Student: Which surface of the target does this minibinder cover?

Tutor: A largely hydrophobic patch of strands and helices, edged with charged residues, on a polymerase nucleotidyl transferase domain-containing protein. All structures and outcomes here are computed, not measured.

Student: The target sequence is: MGIKLGLKEKRKEILEAELKRIKNQFPALDVQKVILFGSLATGKVGKSSDLDLIIIKRSDKKFLDRMDEFYEKLNPKVSLDIMVYTPEEFERMRQTNPFIKRVIREGKILYEAK

The starting binder is: PAEELFPFLRESARDVFDIVVESLRERGFASFDDVVELAKEDPDHSEAEAFFEAVLERVPEEHRESARSMFRFVLMAAR

The predicted pose of the binder on its target:
């Protein structure tokens, strides 16, 4: 505890701790896959960086209701940016959307159901 | 297109969709792609972020966190 971390390293530790906390919840939430992207995935964490996730889950809920549900259930303690897609939606966007292709290329699979 | 990030928004949250469309038109924007172009012209994305924050003030509180996430995805897609 005698080491004083810079603002960027402290932010990284805060984000990693929160990621560990919410990752433990994914099995109970019946998700198919979670992709981490953005600054934490690339290692370029700034002092105001957020957690950025794409969650892939089969769901009968409307798009915005899925996101509202996950914010409620995850109860994030840091700024969290999520999108919740069904497998079919994600597969379609994976083929057509340049940003989603970049997320797949640069992101890290955080969780995948067996 | 940035709109492809938000499947079924029109069907799933009409009041949020209507607010976004109205806000875009008030600024002379035809779509989220115009906001993306604005972000590319501004190194800090400050005008695009200001636009989205103004939209968020009109979004019902129950959807505000989700809407904020949507708008941040648009900005991330601009990079």
């Amino acid at each position: 505890m005698g080491i004083k971390l810079g603002l960027k390293e402290k932010r990284k530790e805060i984000l990693e701790a929160e990621l560990k906390r919410i990752k433990n919840q994914f099995p109970a939430l019946d998700v198919q896959k979670v992709i981490l992207f953005g600054s934490l995935a690339t290692g370029k964490v700034g002092k105001s960086s957020d957690l950025d996730l794409i969650i892939i889950k089969r769901s009968d809920k409307k798009f915005l209701d899925r996101m509202d549900e996950f914010y409620e259930k995850l109860n994030p303690k840091v700024s969290l940016d999520i999108m919740v897609y069904t497998p079919e939606e994600f597969e379609r966007m994976r083929q057509t959307n340049p940003f989603i292709k970049r997320v797949i290329r640069e992101g890290k699979i955080l969780y995948e159901a067996k | 297109p940035a709109e492809e990030l938000f499947p079924f928004l029109r069907e799933s949250a009409r009041d949020v969709f209507d607010i976004v469309v109205e806000s875009l038109r008030e600024r002379g924007f035809a779509s989220f792609d115009d906001v993306v172009e604005l972000a590319k012209e501004d190194p800090d994305h400050s005008e695009a972020e200001a636009f989205f924050e103004a939209v968020l003030e009109r979004v019902p509180e129950e959807h505000r966190e989700s809407a904020r996430s949507m708008f941040r995805f648009v900005l991330m897609a601009a990079r």

How about isoleucine in place of the binder's Val16 and glutamine in place of its Arg79?

Tutor: Val16 rests on target Leu64, and the backbone of terminal Arg79 hydrogen-bonds to target Arg102. The variant ranks below the start, which remains the incumbent, our best so far. Both contacts fade, so either mutation could be responsible.

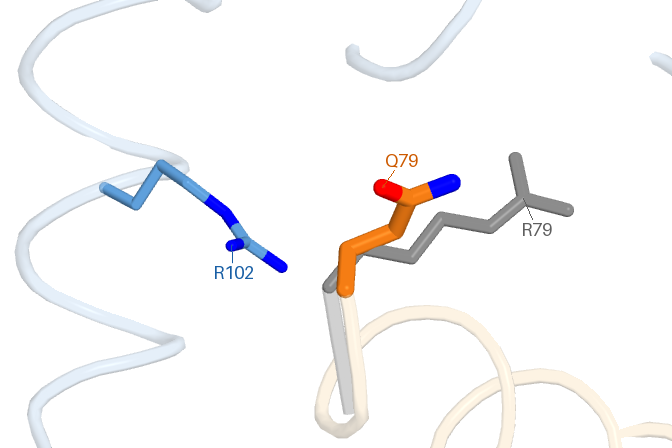
Glutamine in place of Arg79 beside target Arg102, with the old side chain gray, the new orange and the target blue. Throughout, dashed lines are the polar contacts of just the one model drawn; the text goes by what most predictions agree on, which may be fewer bonds.

Student: Isoleucine in place of Leu5, with histidine in place of Glu65?

Tutor: Leu5, in the binder's opening loop, touches target Ile100 and hydrogen-bonds through its backbone to target Tyr85. Glu65, in helix 4, meets target Tyr71. The pair is predicted to be harmful. His65 keeps its contact but Ile5 loses both, suggesting the loop is the trouble.

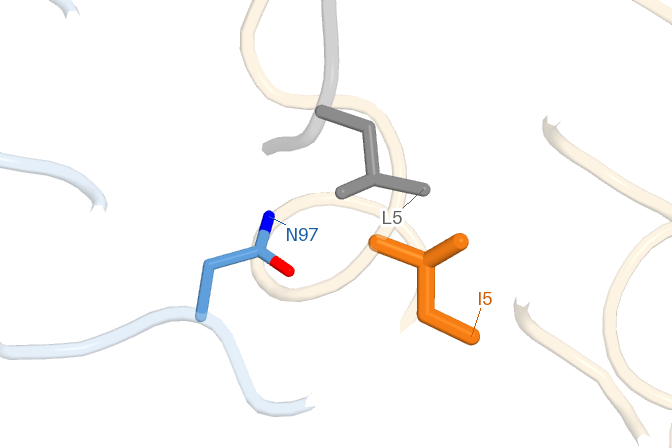
Isoleucine in place of Leu5, overlaid near target Asn97.

Student: And histidine in place of Leu5 alone?

Tutor: Changing that partner of target Tyr85 and Ile100 scores far below the incumbent. No reliable pose emerges; perhaps histidine is too polar here.

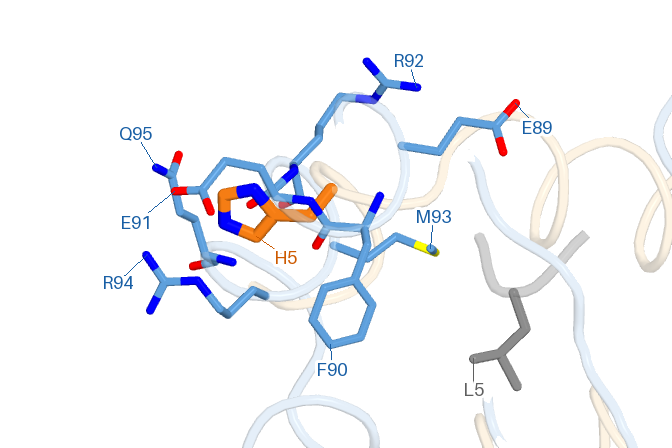
Histidine in place of Leu5, overlaid on the earlier pose near target Glu89 and Met93.

Student: Phenylalanine in place of Met70?

Tutor: Met70, in helix 4, lies against target Phe63, Met67 and Met83. The mutation is predicted to be harmless, but is not kept. The ring retains only Phe63, and new contacts from the binder's loop may offset the losses.

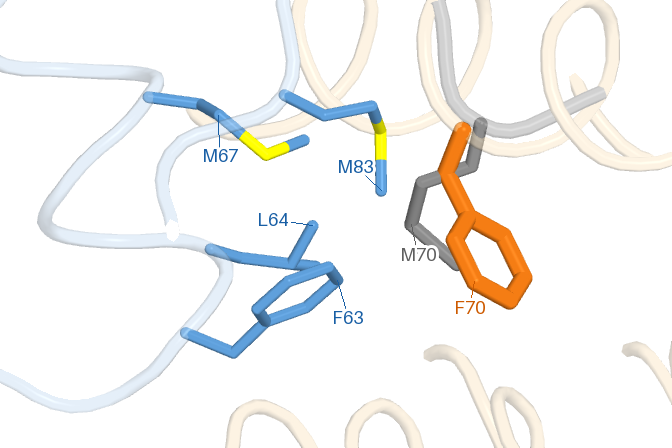
Phenylalanine in place of Met70, with target Phe63, Met67 and Met83.

Student: What about histidine in place of both Ser66 and Phe73?

Tutor: Both belong to helix 4. Ser66 touches target Leu64 and Met67 and hydrogen-bonds to Asp68; Phe73 nestles among target Phe37, Ile54, Asp81, Ile82, Met83 and Phe99. The variant underperforms badly in silico, with no dependable pose. Burying a polar ring in that greasy pocket is one plausible cause.

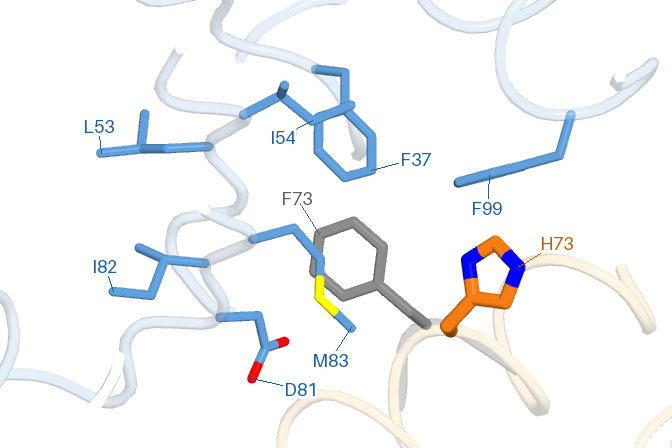
Histidine in place of Phe73, overlaid on the earlier pose among target Phe37, Ile54 and Phe99.

Student: Phenylalanine in place of Leu5, and arginine in place of Ser69?

Tutor: Leu5 holds the loop to target Tyr85, while Ser69, in helix 4, hydrogen-bonds to target Tyr71 and the Ile82 backbone. This ranks far lower and cannot be placed confidently. Either larger side chain might crowd the interface.

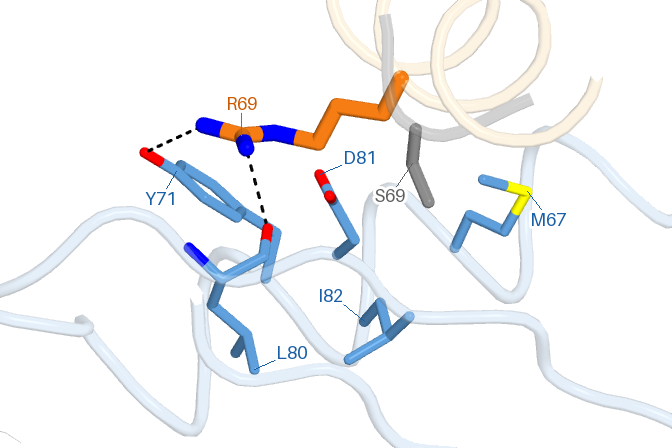
Arginine in place of Ser69, near target Tyr71 and Ile82.

Student: Asparagine in place of Ala13, plus proline in place of Glu65?

Tutor: Ala13, in the loop, touches target Leu64, and Glu65 touches target Tyr71. The pair is predicted to strengthen binding and becomes the incumbent. Both contacts persist, and Asn13 adds hydrogen bonds to the target backbone at Phe63 and Leu64. These may anchor the loop, though proline could also contribute.

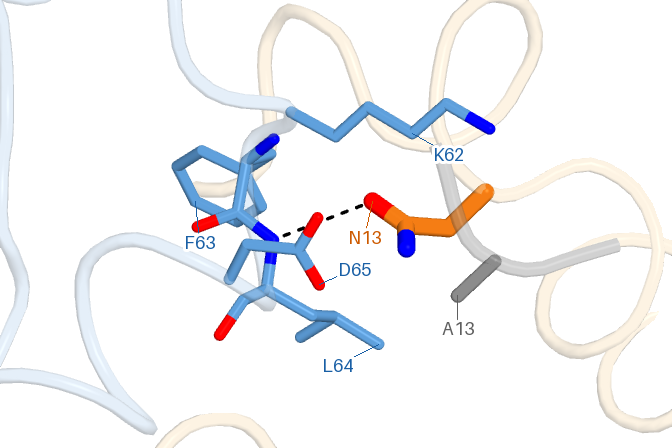
Asparagine in place of Ala13, beside target Phe63 and Leu64.

Student: Alanine in place of Ser66, and valine in place of Ala77?

Tutor: Ser66 bonds to target Asp68, and Ala77, in helix 4, meets target Phe99. The variant ranks about level, so the incumbent stays. Val77 keeps its partner, while Ala66 sits against target Leu64 and Met67, perhaps compensating for the lost hydrogen bonds.

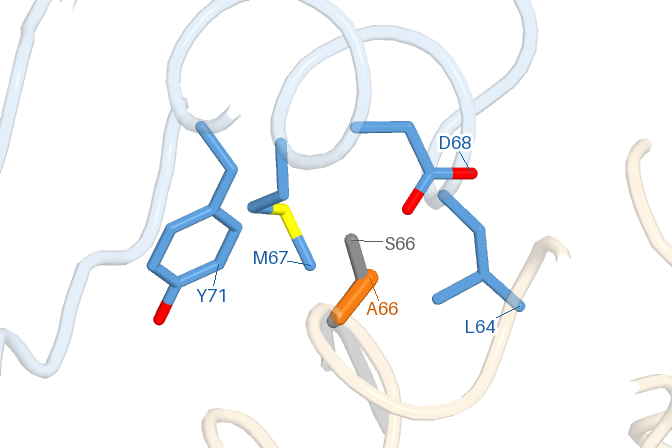
Alanine in place of Ser66, with target Leu64, Met67 and Asp68.

Student: Isoleucine in place of Phe6, with aspartate in place of Arg79?

Tutor: The loop's Phe6 leans on target Phe63 and Met83; Arg79 bonds to target Arg102. These mutations are predicted to weaken binding. Ile6 finds no stable partner, binder Leu5 loses its hold, and Asp79 only grazes Arg102. The ring may help seat the loop.

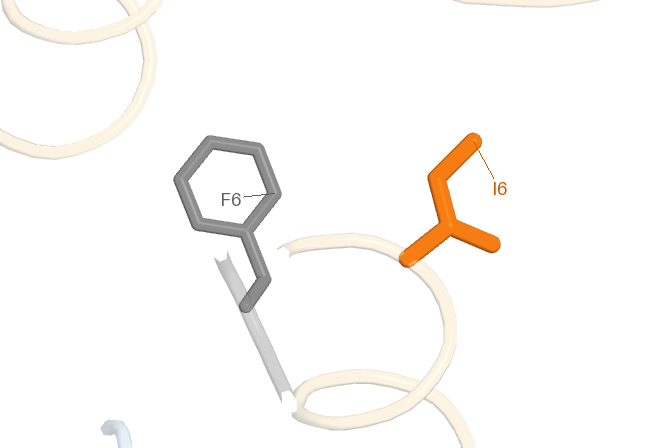
Isoleucine in place of Phe6, overlaid, with no target residue close enough to draw.

Student: Asparagine in place of Ser66, and isoleucine in place of Phe73?

Tutor: Ser66 contacts target Met67 and Asp68, and Phe73 fills the hydrophobic pocket. The variant scores far below the incumbent, its pose uncertain. Isoleucine may underfill the pocket, or asparagine may crowd its neighbours.

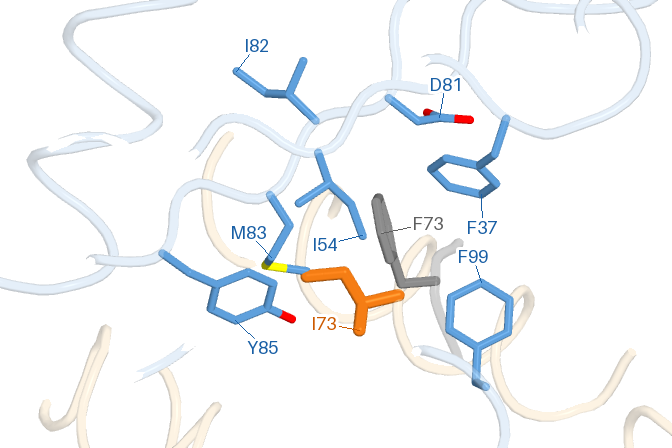
Isoleucine in place of Phe73, overlaid on the earlier pose among target Phe37, Met83 and Phe99.

Student: Lysine in place of Met70, with valine in place of Ala77?

Tutor: Met70 now touches target Phe63, Leu64, Met67 and Met83; Ala77 touches target Phe99. This is predicted to be very harmful, and no convincing complex forms. Since Val77 is tolerated alongside Ala66, burying lysine's charge is the likelier cause.

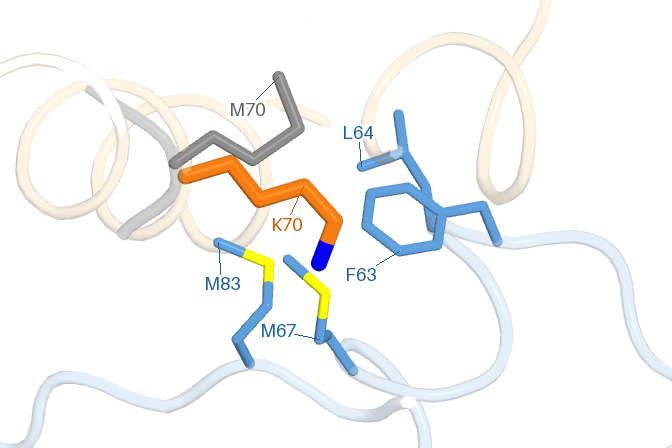
Lysine in place of Met70, overlaid on the earlier pose by target Phe63 and Met67.

Student: Arginine in place of Glu62, and glutamine in place of Arg79?

Tutor: Glu62, in helix 4, just brushes target Asp68, and Arg79 bonds to target Arg102. The pair outperforms in silico and is carried forward. The contacts are unchanged and don't explain why, though both mutations might relieve repulsion between like charges.

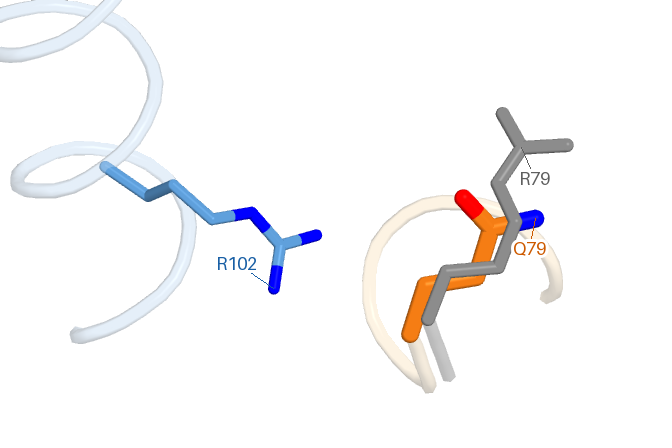
Glutamine in place of Arg79, beside target Arg102.

Student: Leucine in place of Phe6?

Tutor: Phe6 still rests on target Phe63 and Met83. Replacing it ranks far lower. Leu6 makes no lasting contact, and binder Leu5 loses its bond to target Tyr85, again suggesting that the ring positions the loop.

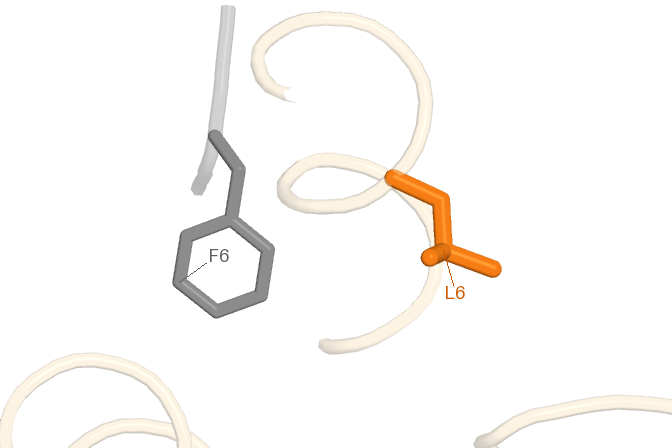
Leucine in place of Phe6, overlaid, with no target residue within drawing range.

Student: Phenylalanine in place of Leu9?

Tutor: This loop residue touches target Leu64. The mutation is predicted to be helpful and joins the incumbent. Phe9 spans target Phe63 and Leu64, probably covering more hydrophobic surface.

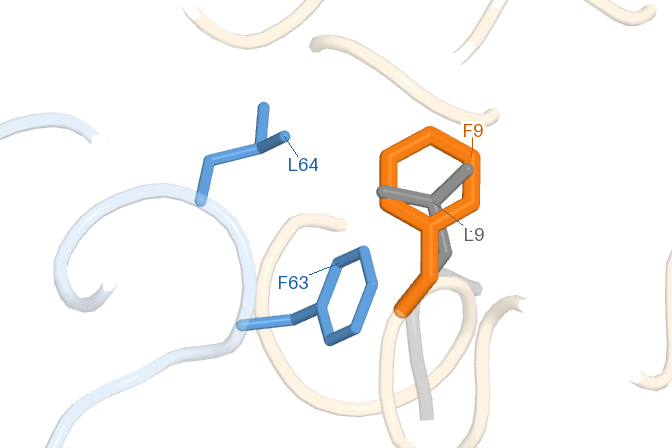
Phenylalanine in place of Leu9, with target Phe63 and Leu64.

Student: Leucine in place of Glu4, and valine in place of Phe9?

Tutor: Glu4, also in the loop, skims target Met93 and Asn97; Phe9 covers target Phe63 and Leu64. The variant scores below the incumbent. Leu4 gains target Tyr85, Phe99 and Ile100, but Val9 loses Leu64, and binder Leu5 and Phe6 shed contacts. The loop seems to shift at a net cost.

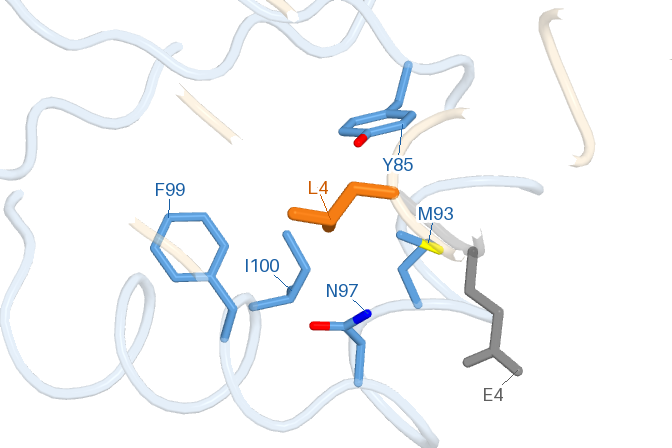
Leucine in place of Glu4, near target Tyr85, Phe99 and Ile100.

Student: Valine in place of Phe6, with isoleucine in place of Gln79?

Tutor: Phe6 meets target Phe63 and Met83, and Gln79's backbone bonds to target Arg102. The pair is predicted to weaken binding greatly. Val6 reaches only Phe63 and Ile79 loses the hydrogen bond; both losses may matter.

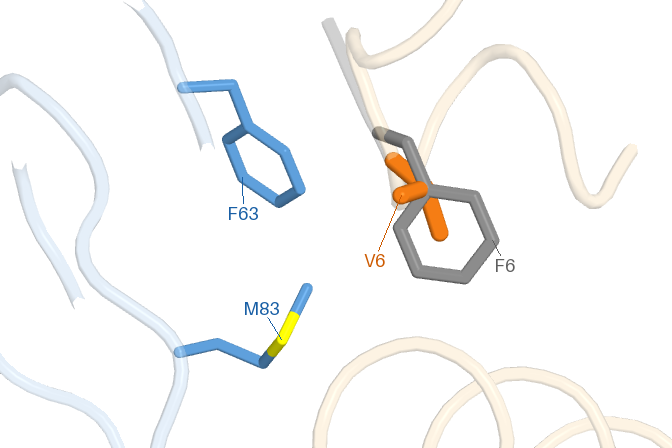
Valine in place of Phe6, with target Phe63 and Met83.

Student: Serine in place of Val16, and arginine in place of Ser66?

Tutor: Val16, in helix 1, covers target Leu64; Ser66 adjoins target Met67 and Asp68. This ranks far lower, without a trustworthy pose. Lost hydrophobic contact or arginine's bulk could explain it.

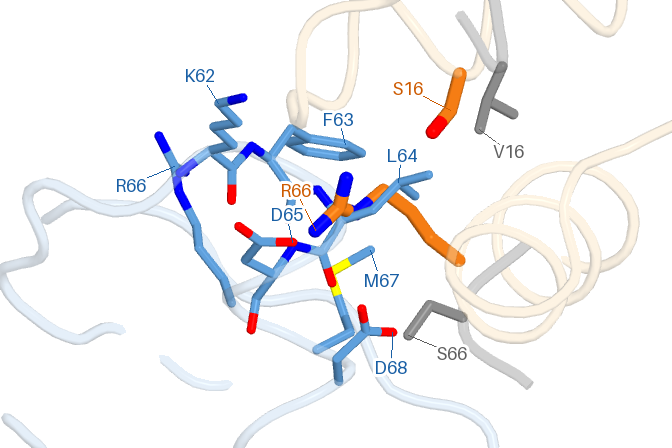
Serine in place of Val16 and arginine in place of Ser66, overlaid on the earlier pose near target Leu64, Met67 and Asp68.

Student: Which design is best overall?

Tutor: The one carrying Phe9, Asn13, Arg62, Pro65 and Gln79, which ranks far above the start: PAEELFPFFRESNRDVFDIVVESLRERGFASFDDVVELAKEDPDHSEAEAFFEAVLERVPERHRPSARSMFRFVLMAAQ

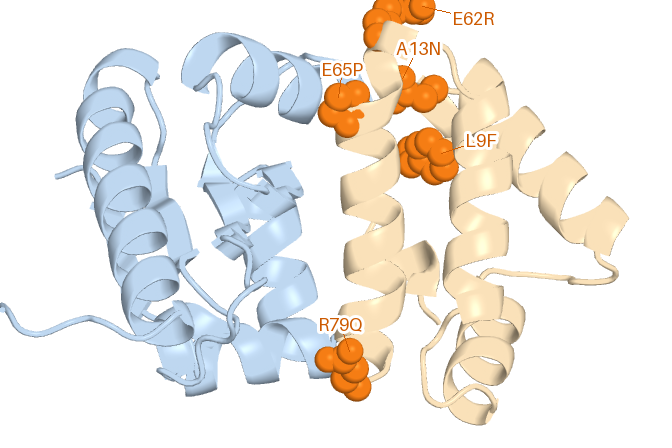
The final complex, with the target pale blue, the binder pale orange and side chains that differ from the start as orange spheres.

Student: So what does this target want from a binder?

Tutor: The predictions favor aromatic rings at binder positions 6 and 9 against target Phe63, leucine at 5, and a large hydrophobic residue at 70. On evidence from paired mutations, they also favor Phe73 in the pocket, Val16, small residues at 66 and 69, Asn13 with Pro65, and Arg62 with Gln79. Binder Arg72 forms salt bridges with target Asp50 and Asp81, and binder Met76 lies on target Phe37 and Phe99, though neither is varied. The predictions argue against shrinking Phe6, crowding the contact face of helix 4, or burying polar and charged groups in the hydrophobic centre.